The target is the DNA repair protein RadA from Ruminococcus bicirculans.

Target sequence: MGTLDVYLNIVGGLRLDDTACDLAVVLAVTSSLMDKAIPDDMLAIGEVGLGGEVRSVGNIDTRLREAARIGFSRVVLPKHSLAQLDTKQYPALELLGVSSIRSAIALL

Starting minibinder sequence: PRRRAYVAPFLLEDEDGNFYLVHVEAGRRDGRVNLTVISVQSRDGDPRRAIDRLRRYAAERDIELTV

Computed backbone of the complex, before any changes:
């Protein structure tokens, strides 16, 4: 069974609700399977596609403001979303752009 | 020996734009992802709305959810 098979429940398919939680769920499962804690200050935001690609999500600016308000200091987010942001608006956050779940997992 | 459970955060948004910080424990059982909700926190929102959204999210993906 390949690495991506572990995450098949999370990726792909028809969706009615916001998929911005996909990446966080991937990291939650990875944390359990690999016995690696997610850093207390790290939040992940992103949709994950069938090939393990990390996709842009809507309302990213509002989500980042909320993350900062709650007290996160690092956000893992889609690389394409990061490319479109004015990062000076988020001085309290380190923004970590990723394009695949493999890259996101490597940050643990 | 048993696996150690780790708590992981999500940020959920409801239809009115309220955000919820959700913490879960995650694992796999019977070939499926399972999530156990540990806490739901929001400044202004109703935690029941976050749970309802998470139930729909899980149902769409065949994820086993425990609240």

All structures and binding effects described here are computed predictions, not laboratory measurements.

Q: What happens when binder Phe19 is changed to Leu?

A: The replacement is predicted to be tolerated, and the starting design stays in place. Leucine rests against target Thr62, Arg63 and Glu66 just as phenylalanine does, which suggests that this helical surface needs nonpolar bulk but not necessarily a ring.

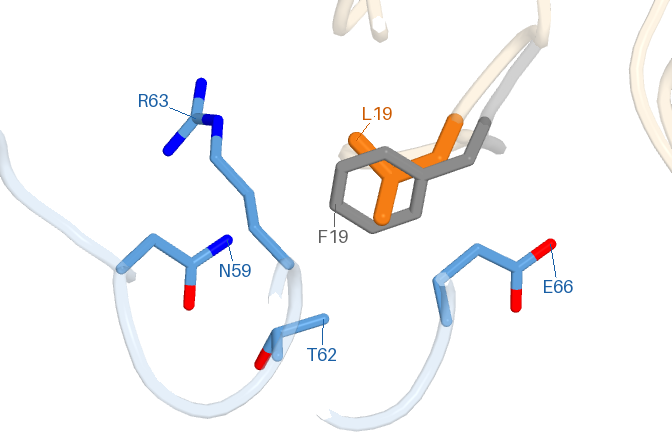
Phe19 to Leu beside target Thr62, Arg63 and Glu66, with the old side chain in gray, the new one in orange and target residues in blue. Here and below, any dashes link polar atoms that lie close in one sampled model; some don't hold up in repeat predictions, and the text doesn't count them.

Q: How does binder Arg32 to Ser fare?

A: It is predicted to be tolerated, with no gain to keep. This third-strand arginine only grazes target Asn9, and serine makes no lasting contact, so the side chain probably contributes little.

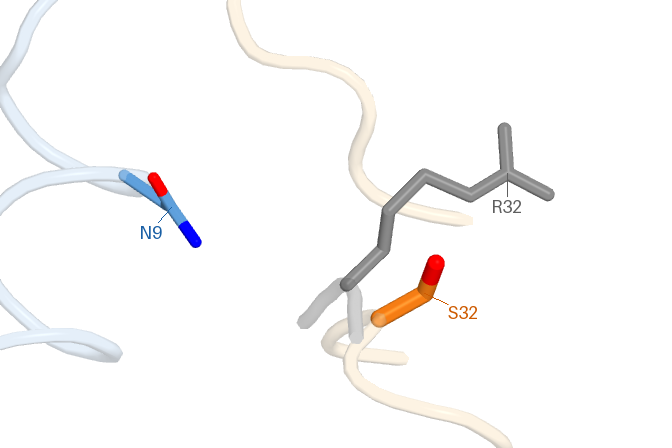
Arg32 to Ser near target Asn9.

Q: What comes of combining Glu13 to Ile, Ala26 to Val, Arg32 to Asp and Val33 to Thr in the binder?

A: This mutant is predicted to be damaging. Isoleucine cannot make Glu13's hydrogen bond to target Asn59 or its salt bridge with Arg63. Val26 lacks alanine's contact with target Val29 and its backbone bond to Ser32. Thr33 only brushes the target where valine packed against Asn9 and Val29, and Asp32 makes no steady contact. Any of these could contribute.

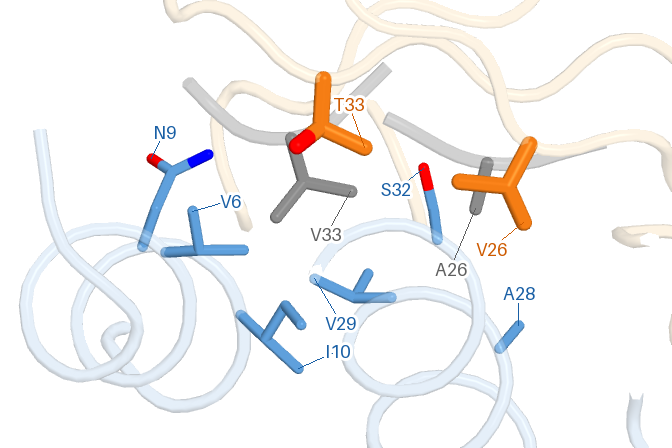
Ala26 to Val and Val33 to Thr near target Asn9, Ala28, Val29 and Ser32.

Q: What is the effect of Arg61 to Lys in the binder's helix?

A: The effect is predicted to be damaging. Lysine preserves the salt bridge with target Asp22 but gives up arginine's packing and hydrogen bonds at target Asn9 and Ile10. Charge alone seems insufficient: arginine's broad, branched tip may help it engage both the acid and the neighbouring loop.

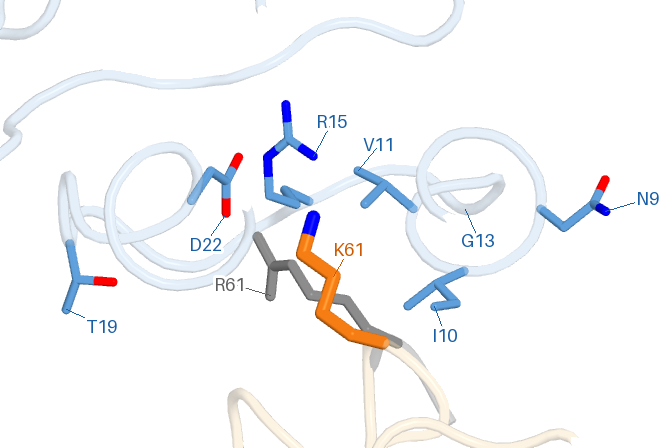
Arg61 to Lys among target Asn9, Ile10, Arg15 and Asp22.

Q: And binder Val24 to Thr?

A: It is predicted to be damaging. This second-strand valine has only a glancing contact with target Ala28, and threonine has no stable one. A hydroxyl may be unwelcome in nonpolar surroundings, but the direct contacts explain little.

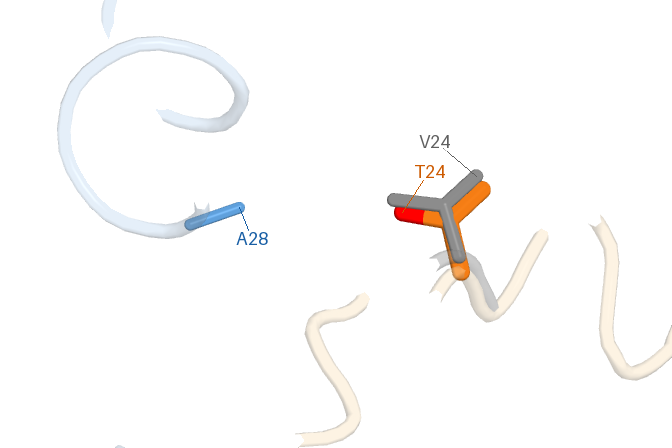
Val24 to Thr near target Ala28.

Q: What follows from Arg56 to Tyr in the binder's helix?

A: The mutant is predicted to be tolerated and is not carried forward. A salt bridge with target Asp17 gives way to packing against Leu16 and Asp17, apparently an even trade.

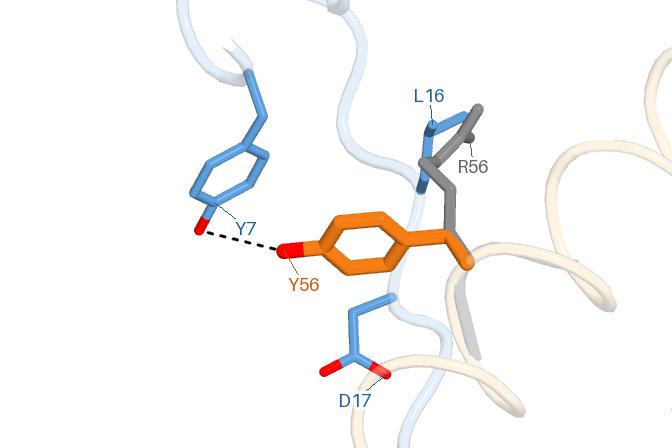
Arg56 to Tyr near target Leu16 and Asp17, with the old binder superimposed on the new pose.

Q: How does Phe10 to Leu, in the binder's first strand, compare?

A: It is predicted to be advantageous, and this mutant becomes the best design so far. Phenylalanine touches target Ala24, while leucine reaches both Ala24 and Val25. A smaller, branched side chain probably fits this nonpolar helix face more closely. Binder Val33 and Arg61 lose backbone bonds to target Asn9, so those appear dispensable.

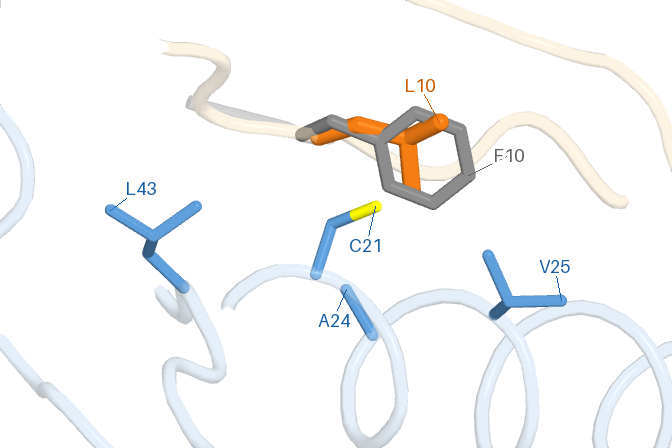
Phe10 to Leu beside target Cys21, Ala24, Val25 and Leu43.

Q: With Leu10 in place, what do Pro1 to Ser, Tyr6 to His, Glu13 to Arg and Glu60 to Ala do for the binder?

A: Together they are predicted to be advantageous, and all four join the best design so far. Position 1 stays clear of the target. His6 keeps tyrosine's hydrogen bond to target Asp35 and exchanges packing at Ser31 and Asp35 for packing and a hydrogen bond at Ser32. Arg13 gives up glutamate's polar bonds to target Asn59 and Arg63, but lies against both and forms a salt bridge with Asp17.

Glu60 only skims target Arg15, whereas Ala60 nestles against Gly12 and Leu14 and bonds backbone to backbone with Val11 and Gly12. Binder Tyr57, Arg61 and Asp62 also gain contacts with this target loop. A small side chain may let the loop approach, though no single replacement can be credited.

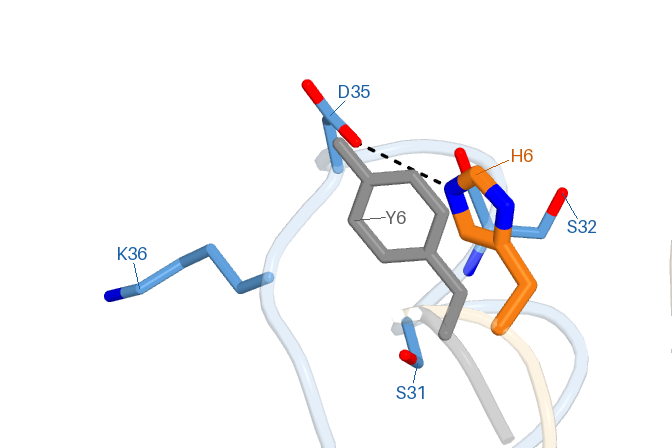
Tyr6 to His beside target Ser31, Ser32, Asp35 and Lys36.

Q: What does binder Arg56 to Lys change?

A: Little: it is predicted to be tolerated and is not adopted. Both side chains make only a passing contact with target Leu14, consistent with a permissive position at the interface's edge.

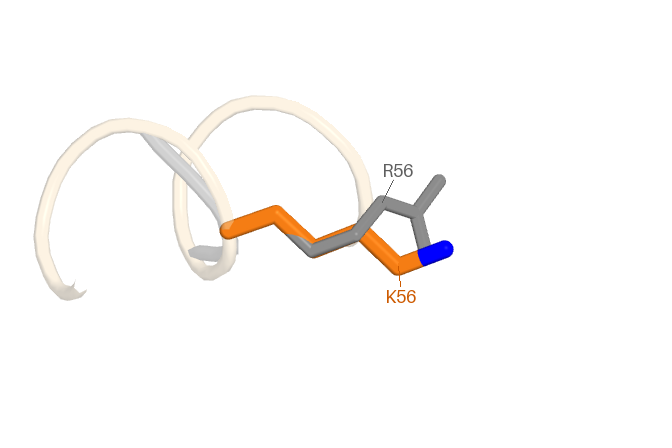
Arg56 to Lys, with no target residue close enough to be drawn.

Q: What about Ala26 to Tyr, Arg28 to Lys, Arg43 to Tyr and Arg53 to His together in the binder?

A: The combination is predicted to be damaging. Tyr26 reaches target Val6 and Leu33 but loses alanine's contact with Ala28 and backbone bond to Ser32. Lys28 abandons arginine's packing on target Val29 and Leu33. Tyr43 replaces a like-charge approach to target Arg69 with packing, and His53 touches target Asp18 without arginine's salt bridge. Crowding at position 26 is one possible cause, but the effects cannot be separated.

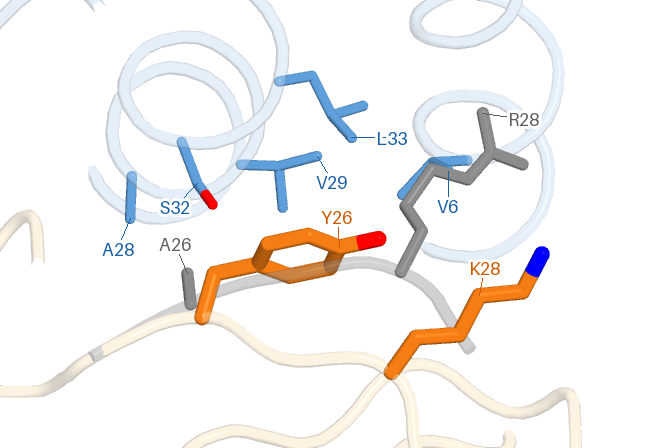
Ala26 to Tyr and Arg28 to Lys near target Val6, Ala28, Val29, Ser32 and Leu33.

Q: How does binder Phe19 to Lys turn out?

A: It is predicted to be damaging. Lysine keeps contact with target Glu66 but leaves Thr62 and Arg63, and nearby binder Arg13 loses its salt bridge with target Asp17. Since leucine was tolerated earlier, the likely problem is lost nonpolar coverage.

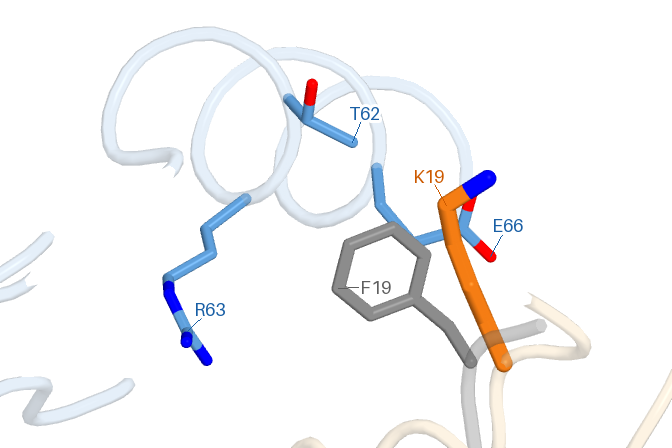
Phe19 to Lys beside target Thr62, Arg63 and Glu66.

Q: What results from Ser1 to Gly at the binder's N-terminus?

A: This replacement is predicted to be tolerated, and serine stays. Neither residue makes a lasting contact with the target, which probably explains the indifference.

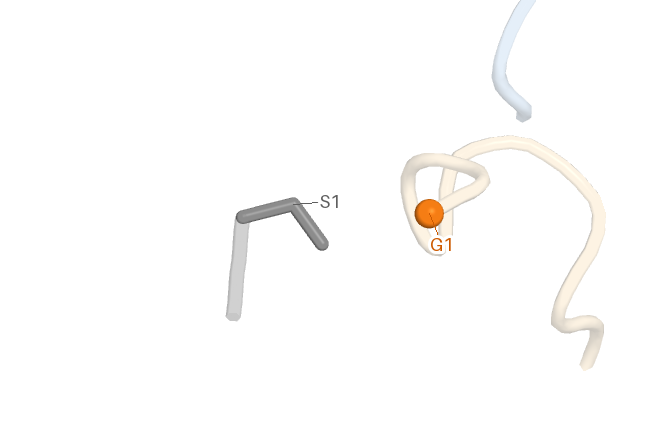
Ser1 to Gly, with the old binder superimposed on the new pose and no target residue close enough to be drawn.

Q: What does Leu35 to Tyr do in the binder's third strand?

A: The mutant is predicted to be damaging. Tyrosine packs against target Val25, as leucine does, and adds a hydrogen bond to its backbone. However, binder Ala60 loses its bonds to target Val11 and Gly12, and binder Tyr57 parts from target Leu14. The larger ring may disturb the fit of that loop.

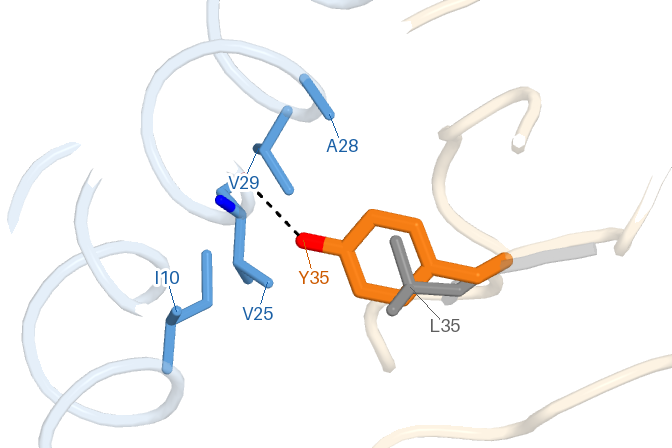
Leu35 to Tyr near target Ile10, Val25, Ala28 and Val29.

Q: What is the outcome of binder Phe19 to Arg?

A: It is predicted to be damaging. Arginine forms a salt bridge with target Glu66, but lets go of Thr62 and Arg63 and brings its charge near Arg69. Binder Leu10 also loses its packing on target Ala24 and Val25. As with lysine, a charged side chain seems a poor substitute for nonpolar coverage.

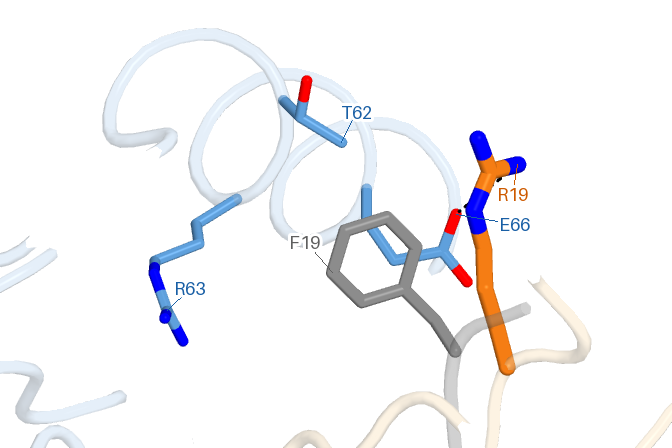
Phe19 to Arg beside target Thr62, Arg63 and Glu66.

Q: What happens with Arg53 to Pro in the binder's helix?

A: Proline is predicted to be tolerated, though it is not kept. The salt bridge with target Asp18 disappears and proline makes no steady contact. Binder Arg13 and Tyr57 pick up contacts with that aspartate, perhaps compensating.

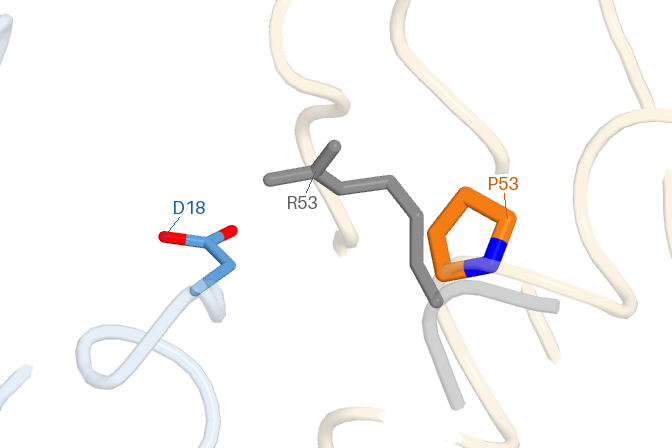
Arg53 to Pro near target Asp18.

Q: How does the binder respond to Arg13 to Gln, Arg53 to Gln, Tyr57 to Glu and Ala60 to Met?

A: This mutant is predicted to be severely damaging. The glutamines make hydrogen bonds, to target Asn59 and Asp18 respectively, but both salt bridges vanish. Tyr57 covers target Leu14, Cys21, Asp22 and Val25 and hydrogen-bonds to Asp22; glutamate loses all this and puts a negative charge near Asp18. Met60 merely brushes target Arg15 and lacks alanine's backbone bonds. Losing the tyrosine is a plausible main cause, but it is not tested alone.

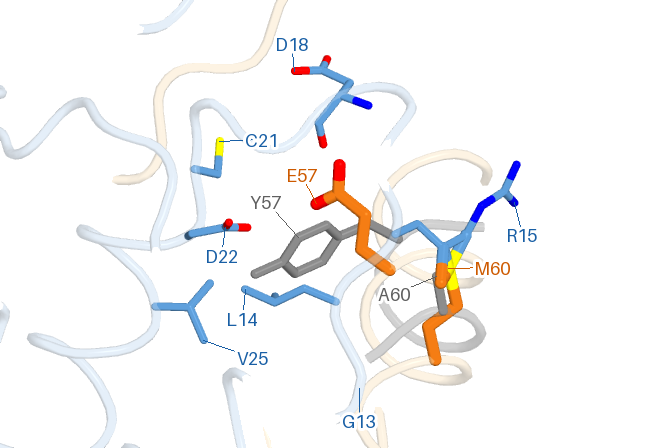
Tyr57 to Glu and Ala60 to Met near target Leu14, Arg15, Asp18, Cys21, Asp22 and Val25.

Q: What do His6 to Phe, Pro9 to Ala, Ala60 to Glu and Asp62 to Gly do to the binder?

A: As a group they are predicted to be damaging. Phe6 spreads over target Ser31, Ser32 and Asp35 to Ala37, but without histidine's hydrogen bonds. Ala9 retains proline's contact with target Phe72 and loses Leu43. Glu60 gives up alanine's hold on target Val11, Gly12 and Leu14, and Gly62 no longer touches Val11. The cost may be shared among these losses.

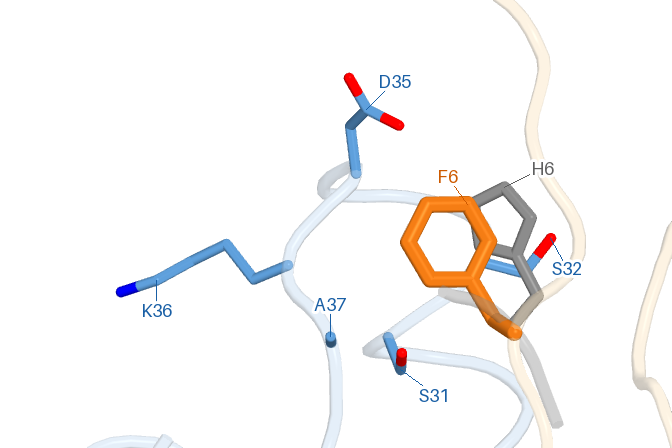
His6 to Phe beside target Ser31, Ser32, Asp35, Lys36 and Ala37.

Q: How does binder Arg53 to Leu compare?

A: It is predicted to be tolerated, leaving the best design so far unchanged. Leucine makes no steady contact, so the salt bridge with target Asp18 again appears optional. Binder Ala60 also loses its bonds to target Val11 and Gly12, a caution against treating them as essential.

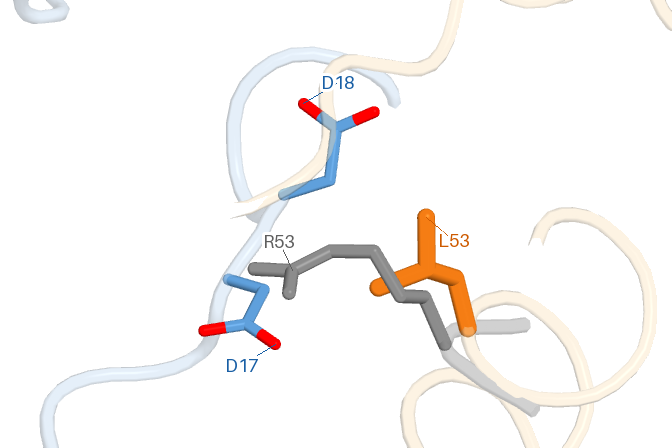
Arg53 to Leu near target Asp17 and Asp18.

The overall best design carries Pro1 to Ser, Tyr6 to His, Phe10 to Leu, Glu13 to Arg and Glu60 to Ala. It is predicted to be far better than the start, with a confidently modelled interface.

Final sequence: SRRRAHVAPLLLRDEDGNFYLVHVEAGRRDGRVNLTVISVQSRDGDPRRAIDRLRRYAAARDIELTV

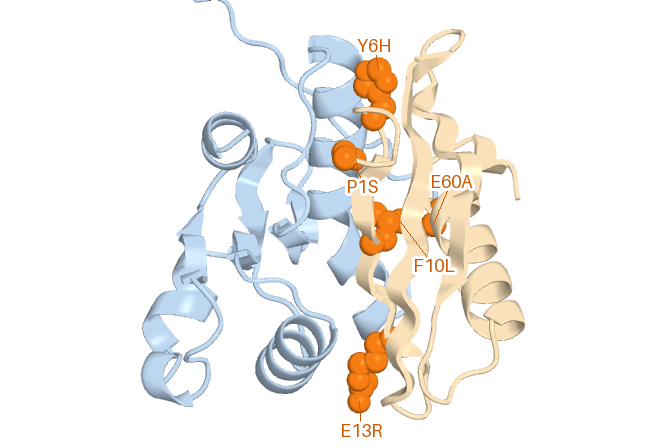
The whole final complex, with the target in pale blue, the binder in pale orange and side chains that differ from the start as orange spheres.

The predictions favor a binder whose sheet lays closely fitting nonpolar side chains on the target's helices. Binder Leu10 and Leu35 suit target Val25, and phenylalanine or leucine at binder position 19 covers target Thr62, Arg63 and Glu66. Binder Pro9, Leu11 and Leu21 extend this surface over target Leu43, Ile70 and Phe72, though none is tested alone.

On the binder's helix, the predictions favor Arg61, which pairs with target Asp22 and touches the adjoining loop. Tyr57 across target Cys21 and Val25, a small residue at 60, alanine at 26, His6 bonding to target Ser32 and Asp35, and Arg13 near target Asp17 also look favorable, but only on evidence from combined replacements. Binder positions 1, 32, 53 and 56 appear permissive.

The binder changes to avoid, by these predictions, are a positive charge at 19, threonine at 24, tyrosine at 35, lysine at 61 and, less certainly, an acid at 57 or a long side chain at 60. A new hydrogen bond or salt bridge does not appear to repay the loss of a close fit.